Side-chain edits in an antibody Fv against a glyoxalase superfamily protein

The target is a Glyoxalase/Bleomycin resistance protein/Dioxygenase superfamily protein from Oxalobacteraceae.

Target sequence: MHAWLKPAIPKLASLNIERSVVFFEHLGFERVLVEPTVAMVSRGPVDIHFWLTSDASVPRATGCRVNVDDIEALYQEYLALDVVHPDDLLGDKAWGKREFSILDIDGNVLTFAAAIPAAA

Starting Fv, with VH and VL each numbered sequentially: VH: EVHLLESGGNLVQPGGSLRLSCAASGFDFERHAMSWVRQAPGKGLEWVSGVKVIFGRTDYADAVKGRFTITRDNSKNTLYLQMNSLRAEDTAIYYCAKDEVLGLTLIMDSWGQGTLVTVSS VL: DIQMTQSPSSLSASVGDRVTITCQASQDIKTQLAWYQQKPGKAPELRIYDGSSLYTGVPSRFSGSGSGTDFTFTISSLQPEDIATYYCQQNYRPPYTFGPGTKVDIK

The two are predicted to dock like this:
Amino acid sequence: MHAWLKPAIPKLASLNIERSVVFFEHLGFERVLVEPTVAMVSRGPVDIHFWLTSDASVPRATGCRVNVDDIEALYQEYLALDVVHPDDLLGDKAWGKREFSILDIDGNVLTFAAAIPAAA
Amino acid sequence: EVHLLESGGNLVQPGGSLRLSCAASGFDFERHAMSWVRQAPGKGLEWVSGVKVIFGRTDYADAVKGRFTITRDNSKNTLYLQMNSLRAEDTAIYYCAKDEVLGLTLIMDSWGQGTLVTVSS
Amino acid sequence: DIQMTQSPSSLSASVGDRVTITCQASQDIKTQLAWYQQKPGKAPELRIYDGSSLYTGVPSRFSGSGSGTDFTFTISSLQPEDIATYYCQQNYRPPYTFGPGTKVDIK
């Protein structure tokens, strides 16, 4: 008998809870819970939590990775919003994944990853 | 058809102020980043400022920081450039440009015809 | 800020000649470089994006290549309507700086 783990829920630092929630609503997330010092948002099966800090260096050091089915479609969506990290445009990376990253409003880096499609 | 029309260019004295407008049509204005680019007479192109879709985030060239303010009014499909503390070196044709998703990046793919700003005594 | 240079500053060539313009960035800009054509008295027009991709409707005699810091714009067979000034622009990080331009003329 063993316990099965479910997907992790990233906790990202925020300098302003409502502002982070609104930013993620532009990214297609829905607000689940919004409190003065914490919030939760979701898009499909992906949940993200925010916690309040006054230290601007903290969100610049926090981030997460998210697996994506149709990474090309997501890239086009987020590129149009101009949130794609200029150092990590969509591409096939040396570690065998197709990836890109975004920067959120406070500097958190979210990396989106998918398998590289097999040739025909 | 994308159409961008700049207006508000005029003759002003050094230290003066001027507000440029760019009327946009033929695309979903609120879903596109916008830019101002200028060109002094007989000189090259100089990127001046840009405004993003989310929260209207802005960037400026060093030469205009603190003096120019880019804004957008999505209800009027209009981009603005407020220019304060004008200097002779701000004399230029000012172009409005629309960004578009092309390949891996955003690129200015449509430009207006420009409006002339002259700063002289 | 990223500085952009172009070479040559001007050139004259005959109709049918191959024309090559280079652009250098002061730091690695990946492939995030665009080329614009500006005819006298007109607004600039996009020709190449992402370093080498041809914008829609642009004649196939135009091409771009390069990555990192060194980029090249080529007109394979110069035509009279190609008289213009050509600018590169990096779109990697703001401020999104232009090169100083290359004026192309017909002999």

All structures and binding outcomes described here are computed predictions, with no measurements behind them.

The first mutant combines VH T105M with VL R93Y and scores far below the starting Fv, which remains the working design. In the starting complex, VH Thr105 in CDR-H3 only grazes target Leu79 and Leu89, while VL Arg93 in CDR-L3 forms a salt bridge with target Asp87. The mutant cannot be placed reliably on the target. Tyrosine cannot supply the lost charge, a plausible cause, but the longer methionine may also contribute.

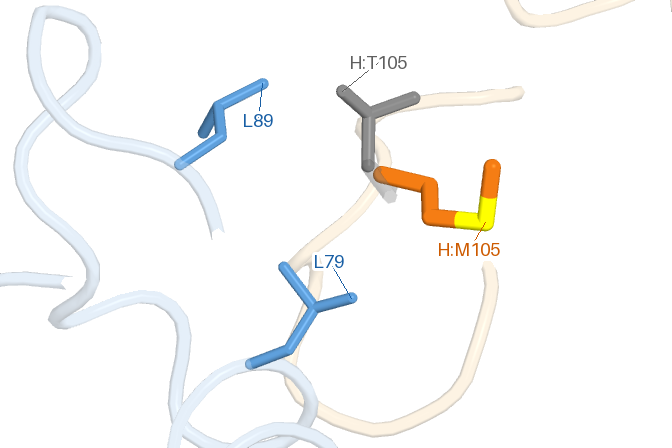
VH T105M is overlaid on the earlier pose near target Leu79 and Leu89, with the old side chain gray, the new one orange and target residues blue. These views use one predicted model apiece and draw its polar contacts as dashes; the description keeps to bonds found in a majority of the models.

VH A33K, in CDR-H1, is predicted to improve binding greatly. Alanine makes no consistent contact, whereas lysine reaches target Asp82, lies against it and forms a salt bridge. That aspartate already pairs with VH Lys52, so the gain probably comes from a second positive charge beside the carboxylate. VL Gln32 also gains a hydrogen bond to the backbone of target Pro86. The edit enters the working design.

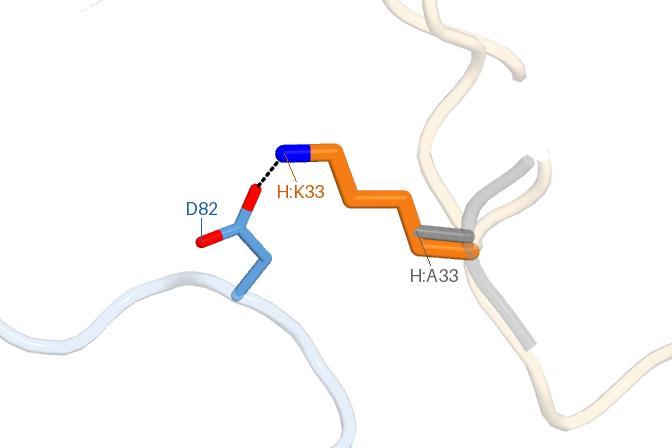
VH A33K is shown with target Asp82.

For VH F55Y with VH L106F, the predicted effect is strongly negative, and neither is kept. VH Phe55 in CDR-H2 sits against target Arg19, Val22, Phe23 and Ile105, and VH Leu106 in CDR-H3 against target Leu79 and Asp82. A hydroxyl may suit the first, largely nonpolar patch poorly, or a ring may crowd the second, but no dependable structure emerges to distinguish these possibilities.

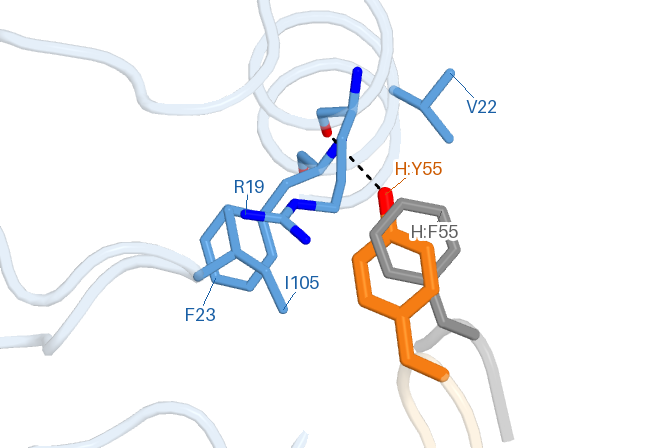
VH F55Y is shown among target Arg19, Val22, Phe23 and Ile105.

Pairing VH I54L with VH T105L is expected to hurt badly, so the working design stands. VH Ile54 in CDR-H2 contacts target Phe23, His26 and Leu81. Leucine preserves its hydrophobicity but moves the branch point, which could spoil a close fit. At VH position 105, leucine adds bulk, as methionine did. The mutant's placement is uncertain, and either edit could be responsible.

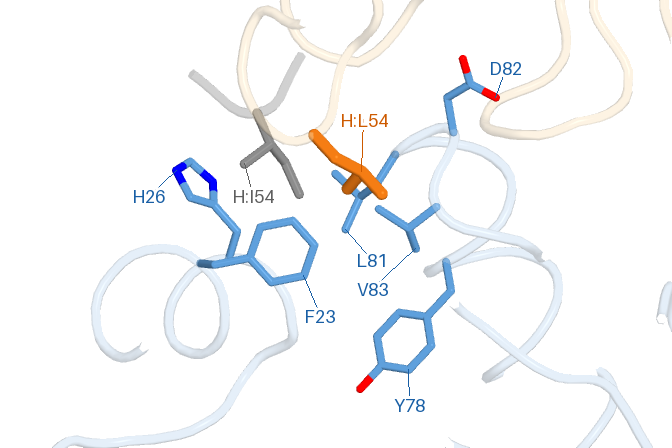
VH I54L is overlaid on the earlier pose near target Phe23, His26, Tyr78 and Leu81.

VL Q32N, in CDR-L1, scores about level with the working design and is not adopted. Glutamine hydrogen-bonds to the backbone of target Pro86 and rests on target Leu89, whereas the shorter asparagine merely brushes that leucine. Meanwhile, a backbone hydrogen bond between VH Gly103 and target Gln76 replaces one between VH Leu104 and target Tyr75. The glutamine's contacts appear dispensable in this setting.

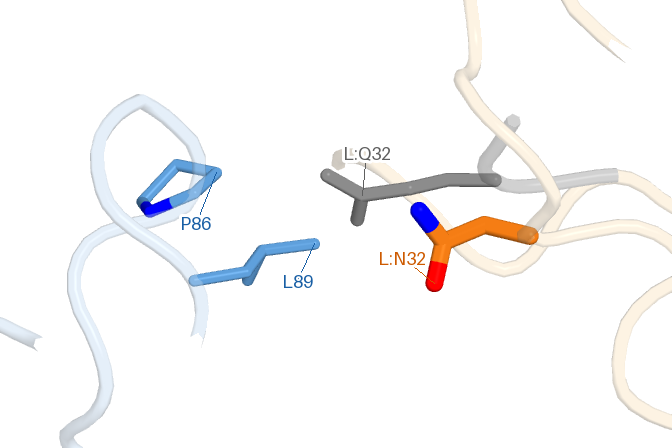
VL Q32N is shown with target Pro86 and Leu89.

Together, VH L104F and VL Q32Y are predicted to impair binding and are dropped. In CDR-H3, phenylalanine retains the leucine's packing and backbone hydrogen bond with target Tyr75 and also reaches target Leu90. VL Tyr32 stays against target Leu89 but loses the bond to target Pro86. Asparagine lost that bond without penalty, so the contacts do not readily explain the decline.

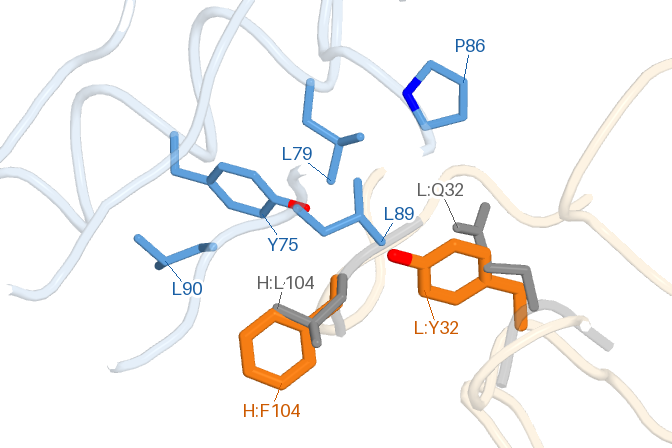
VH L104F and VL Q32Y are shown with target Tyr75, Pro86, Leu89 and Leu90.

The mutant carrying VH K33P and VH T105S scores below the working design and is set aside. Proline gives up the salt bridge and only skims target Ala80 and Asp82, while serine retains a faint contact with target Leu79. VH Val53 also loses its packing against target Leu81, and VL Gln32 its bond to target Pro86. Given the earlier gain from lysine, its removal is the likeliest cause.

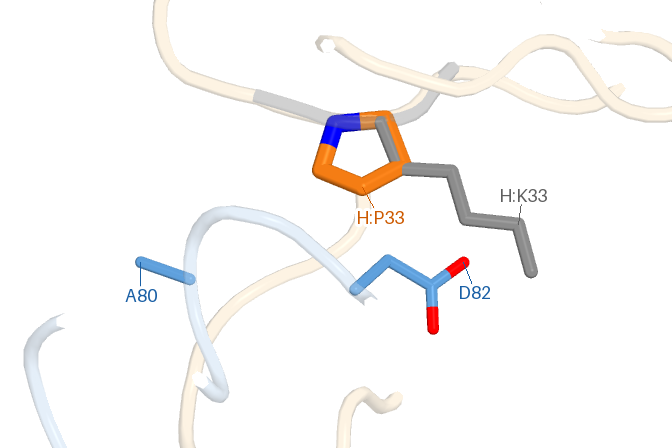
VH K33P is shown beside target Ala80 and Asp82.

Combining VH F55M with VH T105S has a positive predicted effect, and both join the working design. Methionine keeps the ring's contacts with target Val22, Phe23 and Ile105 and exchanges target Arg19 for His26, perhaps because a flexible chain follows this helical surface more closely. Serine again makes little contact. VH Lys52 gains a hydrogen bond to the backbone of target Asp82, although VH Asp59 now brings a like charge near that residue and VL Gln32 loses its bond to target Pro86. Neither edit can be credited alone.

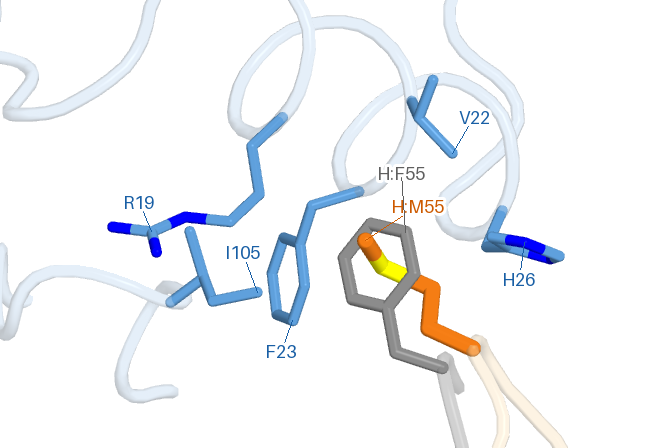
VH F55M is shown among target Arg19, Val22, Phe23, His26 and Ile105.

VH V53P with VH L104N is expected to hurt and is not retained. Proline in CDR-H2 still contacts target Leu81, asparagine keeps the packing and backbone hydrogen bond with target Tyr75, and VH Ile54 gains target Val83. These contacts leave the result unexplained, though proline could restrict the loop and asparagine offers less nonpolar surface.

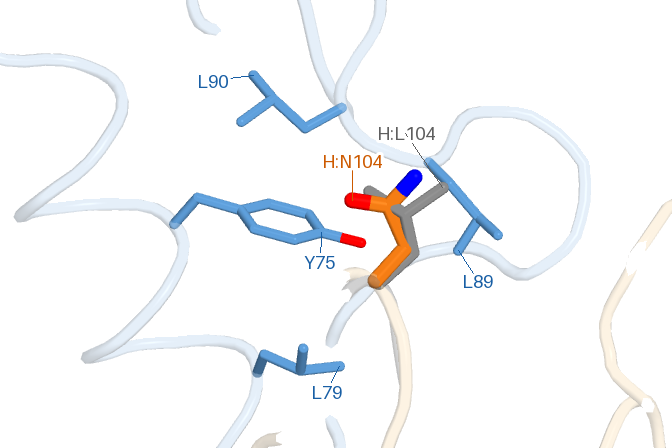
VH L104N is shown with target Tyr75, Leu79, Leu89 and Leu90.

With VL Q32N and VL Y92L, the Fv scores far below the working design, which is unchanged. VL Gln32 had rested on target Leu89, and VL Tyr92 in CDR-L3 had covered target Pro86 while hydrogen-bonding to target Asp87. No trustworthy complex is obtained. Since VL Q32N was neutral earlier, suspicion falls on the leucine or on the combination.

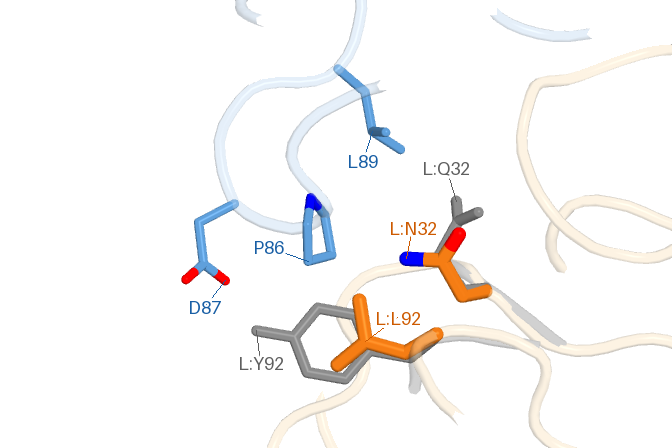
VL Y92L and VL Q32N are overlaid on the earlier pose near target Pro86, Asp87 and Leu89.

VH S105N plus VL Y96A is predicted to impair binding severely, and both are discarded. The original contacts are marginal, VH Ser105 with target Leu79 and VL Tyr96 with target Asp82, and hardly explain why the mutant has no well-defined binding mode. The CDR-L3 tyrosine may support neighbouring loops, or asparagine may fit poorly in place of serine.

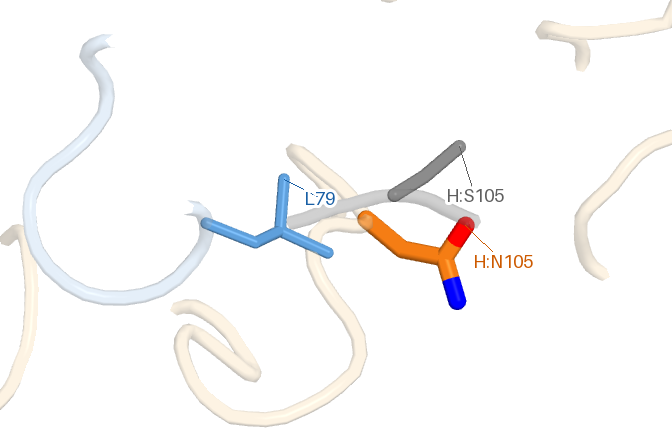
VH S105N is overlaid on the earlier pose beside target Leu79.

On its own, VL Y92L leaves predicted binding about unchanged and is not carried forward. Leucine loses the hydrogen bond to target Asp87 but contacts target Pro86 and Leu89, and VL Lys30 also reaches the latter. Amid several shifts in VH contacts, this added packing may offset the missing bond. VL Y92L and VL Q32N are thus each tolerated singly, albeit in different backgrounds, suggesting that this patch absorbs one change better than both.

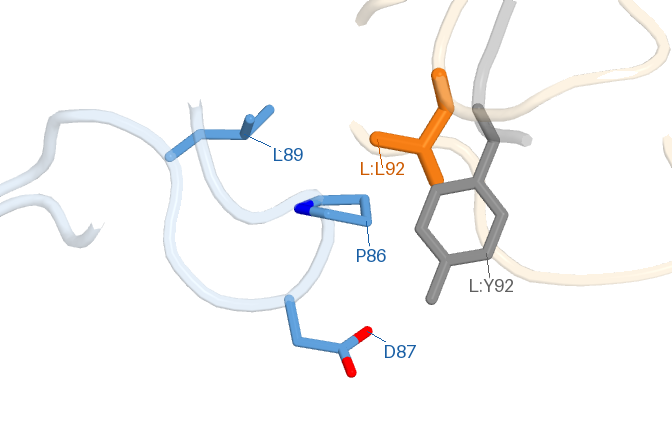
VL Y92L is shown with target Pro86, Asp87 and Leu89.

The predicted effect of VH M55T with VL R93G is strongly negative, and the pair is rejected. Of the methionine's partners, target Val22, Phe23, His26 and Ile105, the short threonine keeps only Phe23. Glycine removes the arginine's salt bridge to target Asp87 and its packing against target Pro86. Both losses plausibly matter, and relief of the like-charge approach between VH Asp59 and target Asp82 does not compensate.

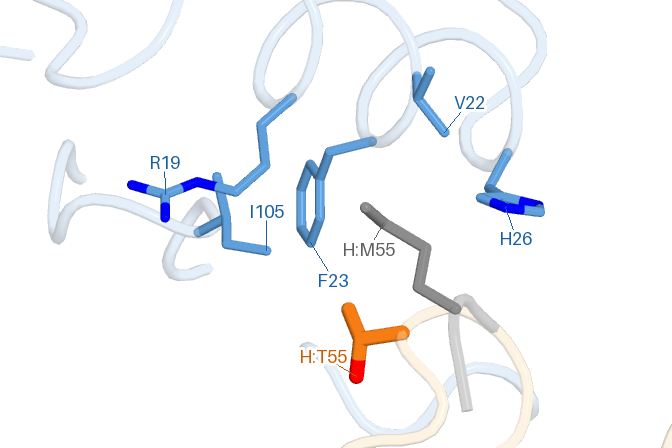
VH M55T is shown among target Val22, Phe23, His26 and Ile105.

VH L104N alone scores below the working design, so leucine stays. The backbone hydrogen bond to target Tyr75 survives, but packing against that residue is lost. VH Ile54 trades target Leu81 for Val83, and VH Met55 no longer rests on target His26. Asparagine kept the tyrosine contact when paired with VH V53P and still fared poorly, so its polarity may matter more than any single lost contact.

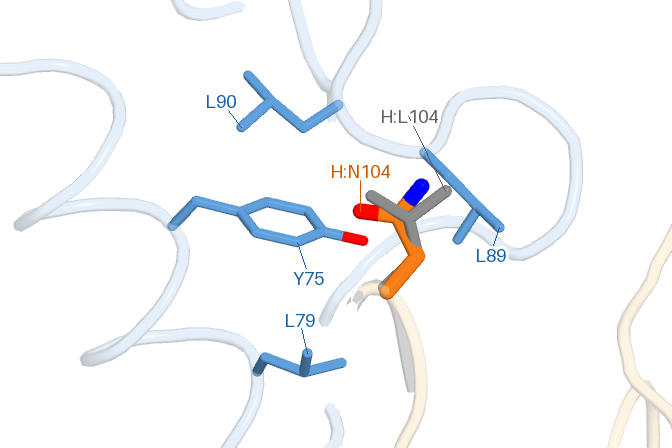
VH L104N is shown near target Tyr75, Leu79, Leu89 and Leu90.

Introducing VL Q32S and VL Y96Q is expected to hurt, and neither is adopted. Serine scarcely reaches target Leu89, and glutamine loses the tyrosine's light touch on target Asp82, while CDR-H2 contacts also rearrange. Because shortening VL Gln32 was tolerated once and both mutants lacking VL Tyr96 decline, a supporting role for that ring is plausible, though never tested alone.

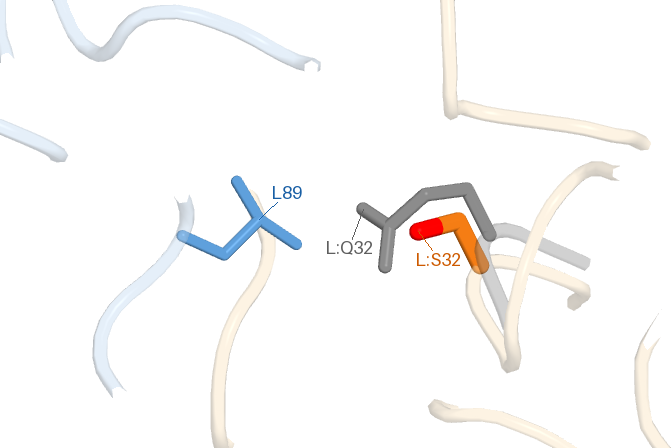
VL Q32S is shown beside target Leu89.

VH V101F combined with VH L104E is predicted to impair binding sharply, leaving the working design as it is. VH Val101 in CDR-H3 fits against target Leu79 and Ala80, where phenylalanine may be too large. Glutamate puts a charge where leucine lay against target Tyr75, a position that already disfavours asparagine. Both explanations are tentative because the mutant has no reliable modelled placement.

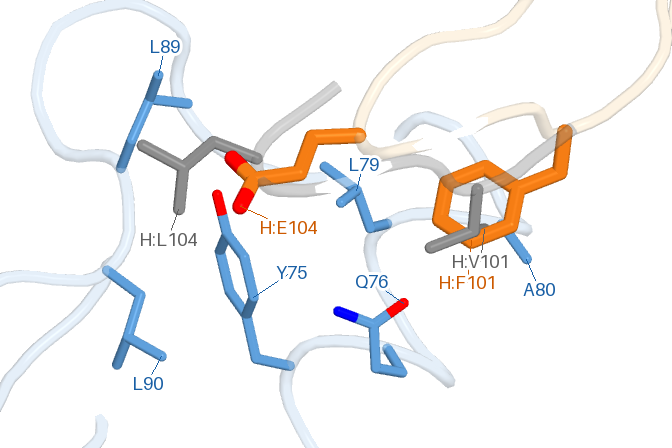
VH V101F and VH L104E are shown with target Tyr75, Gln76, Leu79 and Ala80.

VH D28T with VH R57L is expected to help, and both are kept. VH position 28 in CDR-H1 makes no lasting contact before or after. In CDR-H2, the arginine only grazed target Phe23, whereas leucine settles against target Ile105. VH Met55 releases that isoleucine, and VH Ile54 gains target Val83. Better nonpolar coverage is a reasonable explanation, but an indirect benefit from removing the aspartate cannot be excluded.

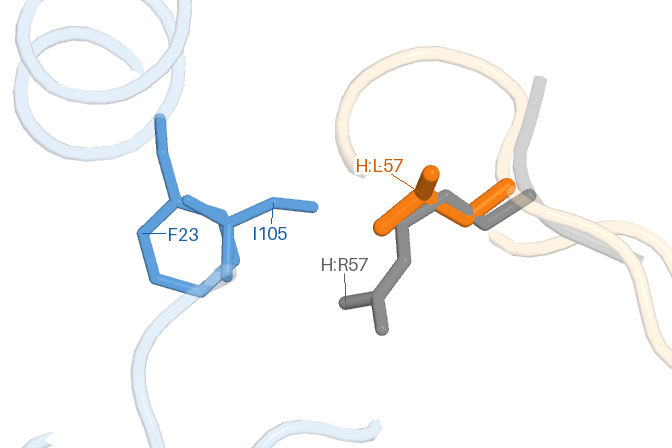
VH R57L is shown with target Phe23 and Ile105.

This last mutant is the best design overall. It carries VH D28T, A33K, F55M, R57L and T105S with VL unchanged, scores far above the starting Fv, and has a confidently predicted interface.

Final sequence: VH: EVHLLESGGNLVQPGGSLRLSCAASGFTFERHKMSWVRQAPGKGLEWVSGVKVIMGLTDYADAVKGRFTITRDNSKNTLYLQMNSLRAEDTAIYYCAKDEVLGLSLIMDSWGQGTLVTVSS VL: DIQMTQSPSSLSASVGDRVTITCQASQDIKTQLAWYQQKPGKAPELRIYDGSSLYTGVPSRFSGSGSGTDFTFTISSLQPEDIATYYCQQNYRPPYTFGPGTKVDIK

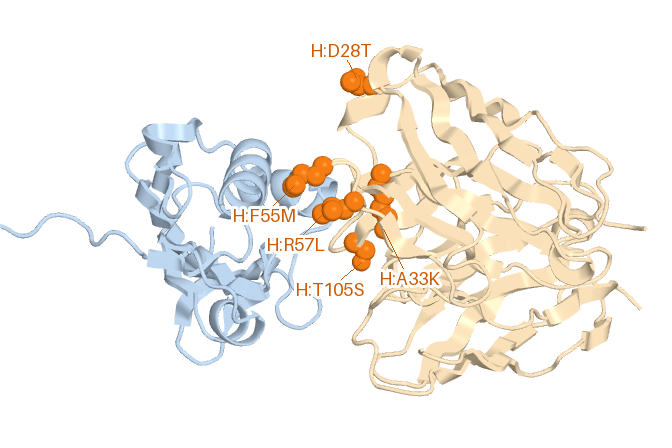
The final complex is shown with the target pale blue, the Fv pale orange and the side chains that differ from the start as orange spheres.

Against this target, the predictions favour positive charge around target Asp82, supplied by VH Lys33 and Lys52; adding the former is the only gain traced to a single edit. They also favour aliphatic CDR-H2 side chains, VH Ile54, Met55 and Leu57, over the patch formed by target Val22, Phe23, His26, Leu81, Val83 and Ile105. In CDR-H3, moderately sized nonpolar residues, VH Val101, Leu104 and Leu106, cover the helix bearing target Tyr75, Leu79 and Ala80, with a small residue at VH position 105. VL Gln32, Tyr92 and Arg93 hold the loop containing target Pro86, Asp87 and Leu89, with the arginine pairing with the aspartate.

The predictions argue against a polar replacement for VH Leu104 and against shortening VL Gln32 and Tyr92 together. On the weaker evidence of paired edits, they also disfavour added bulk at VH positions 101, 105 and 106, tyrosine or threonine at VH position 55, and the loss of VL Arg93 or Tyr96.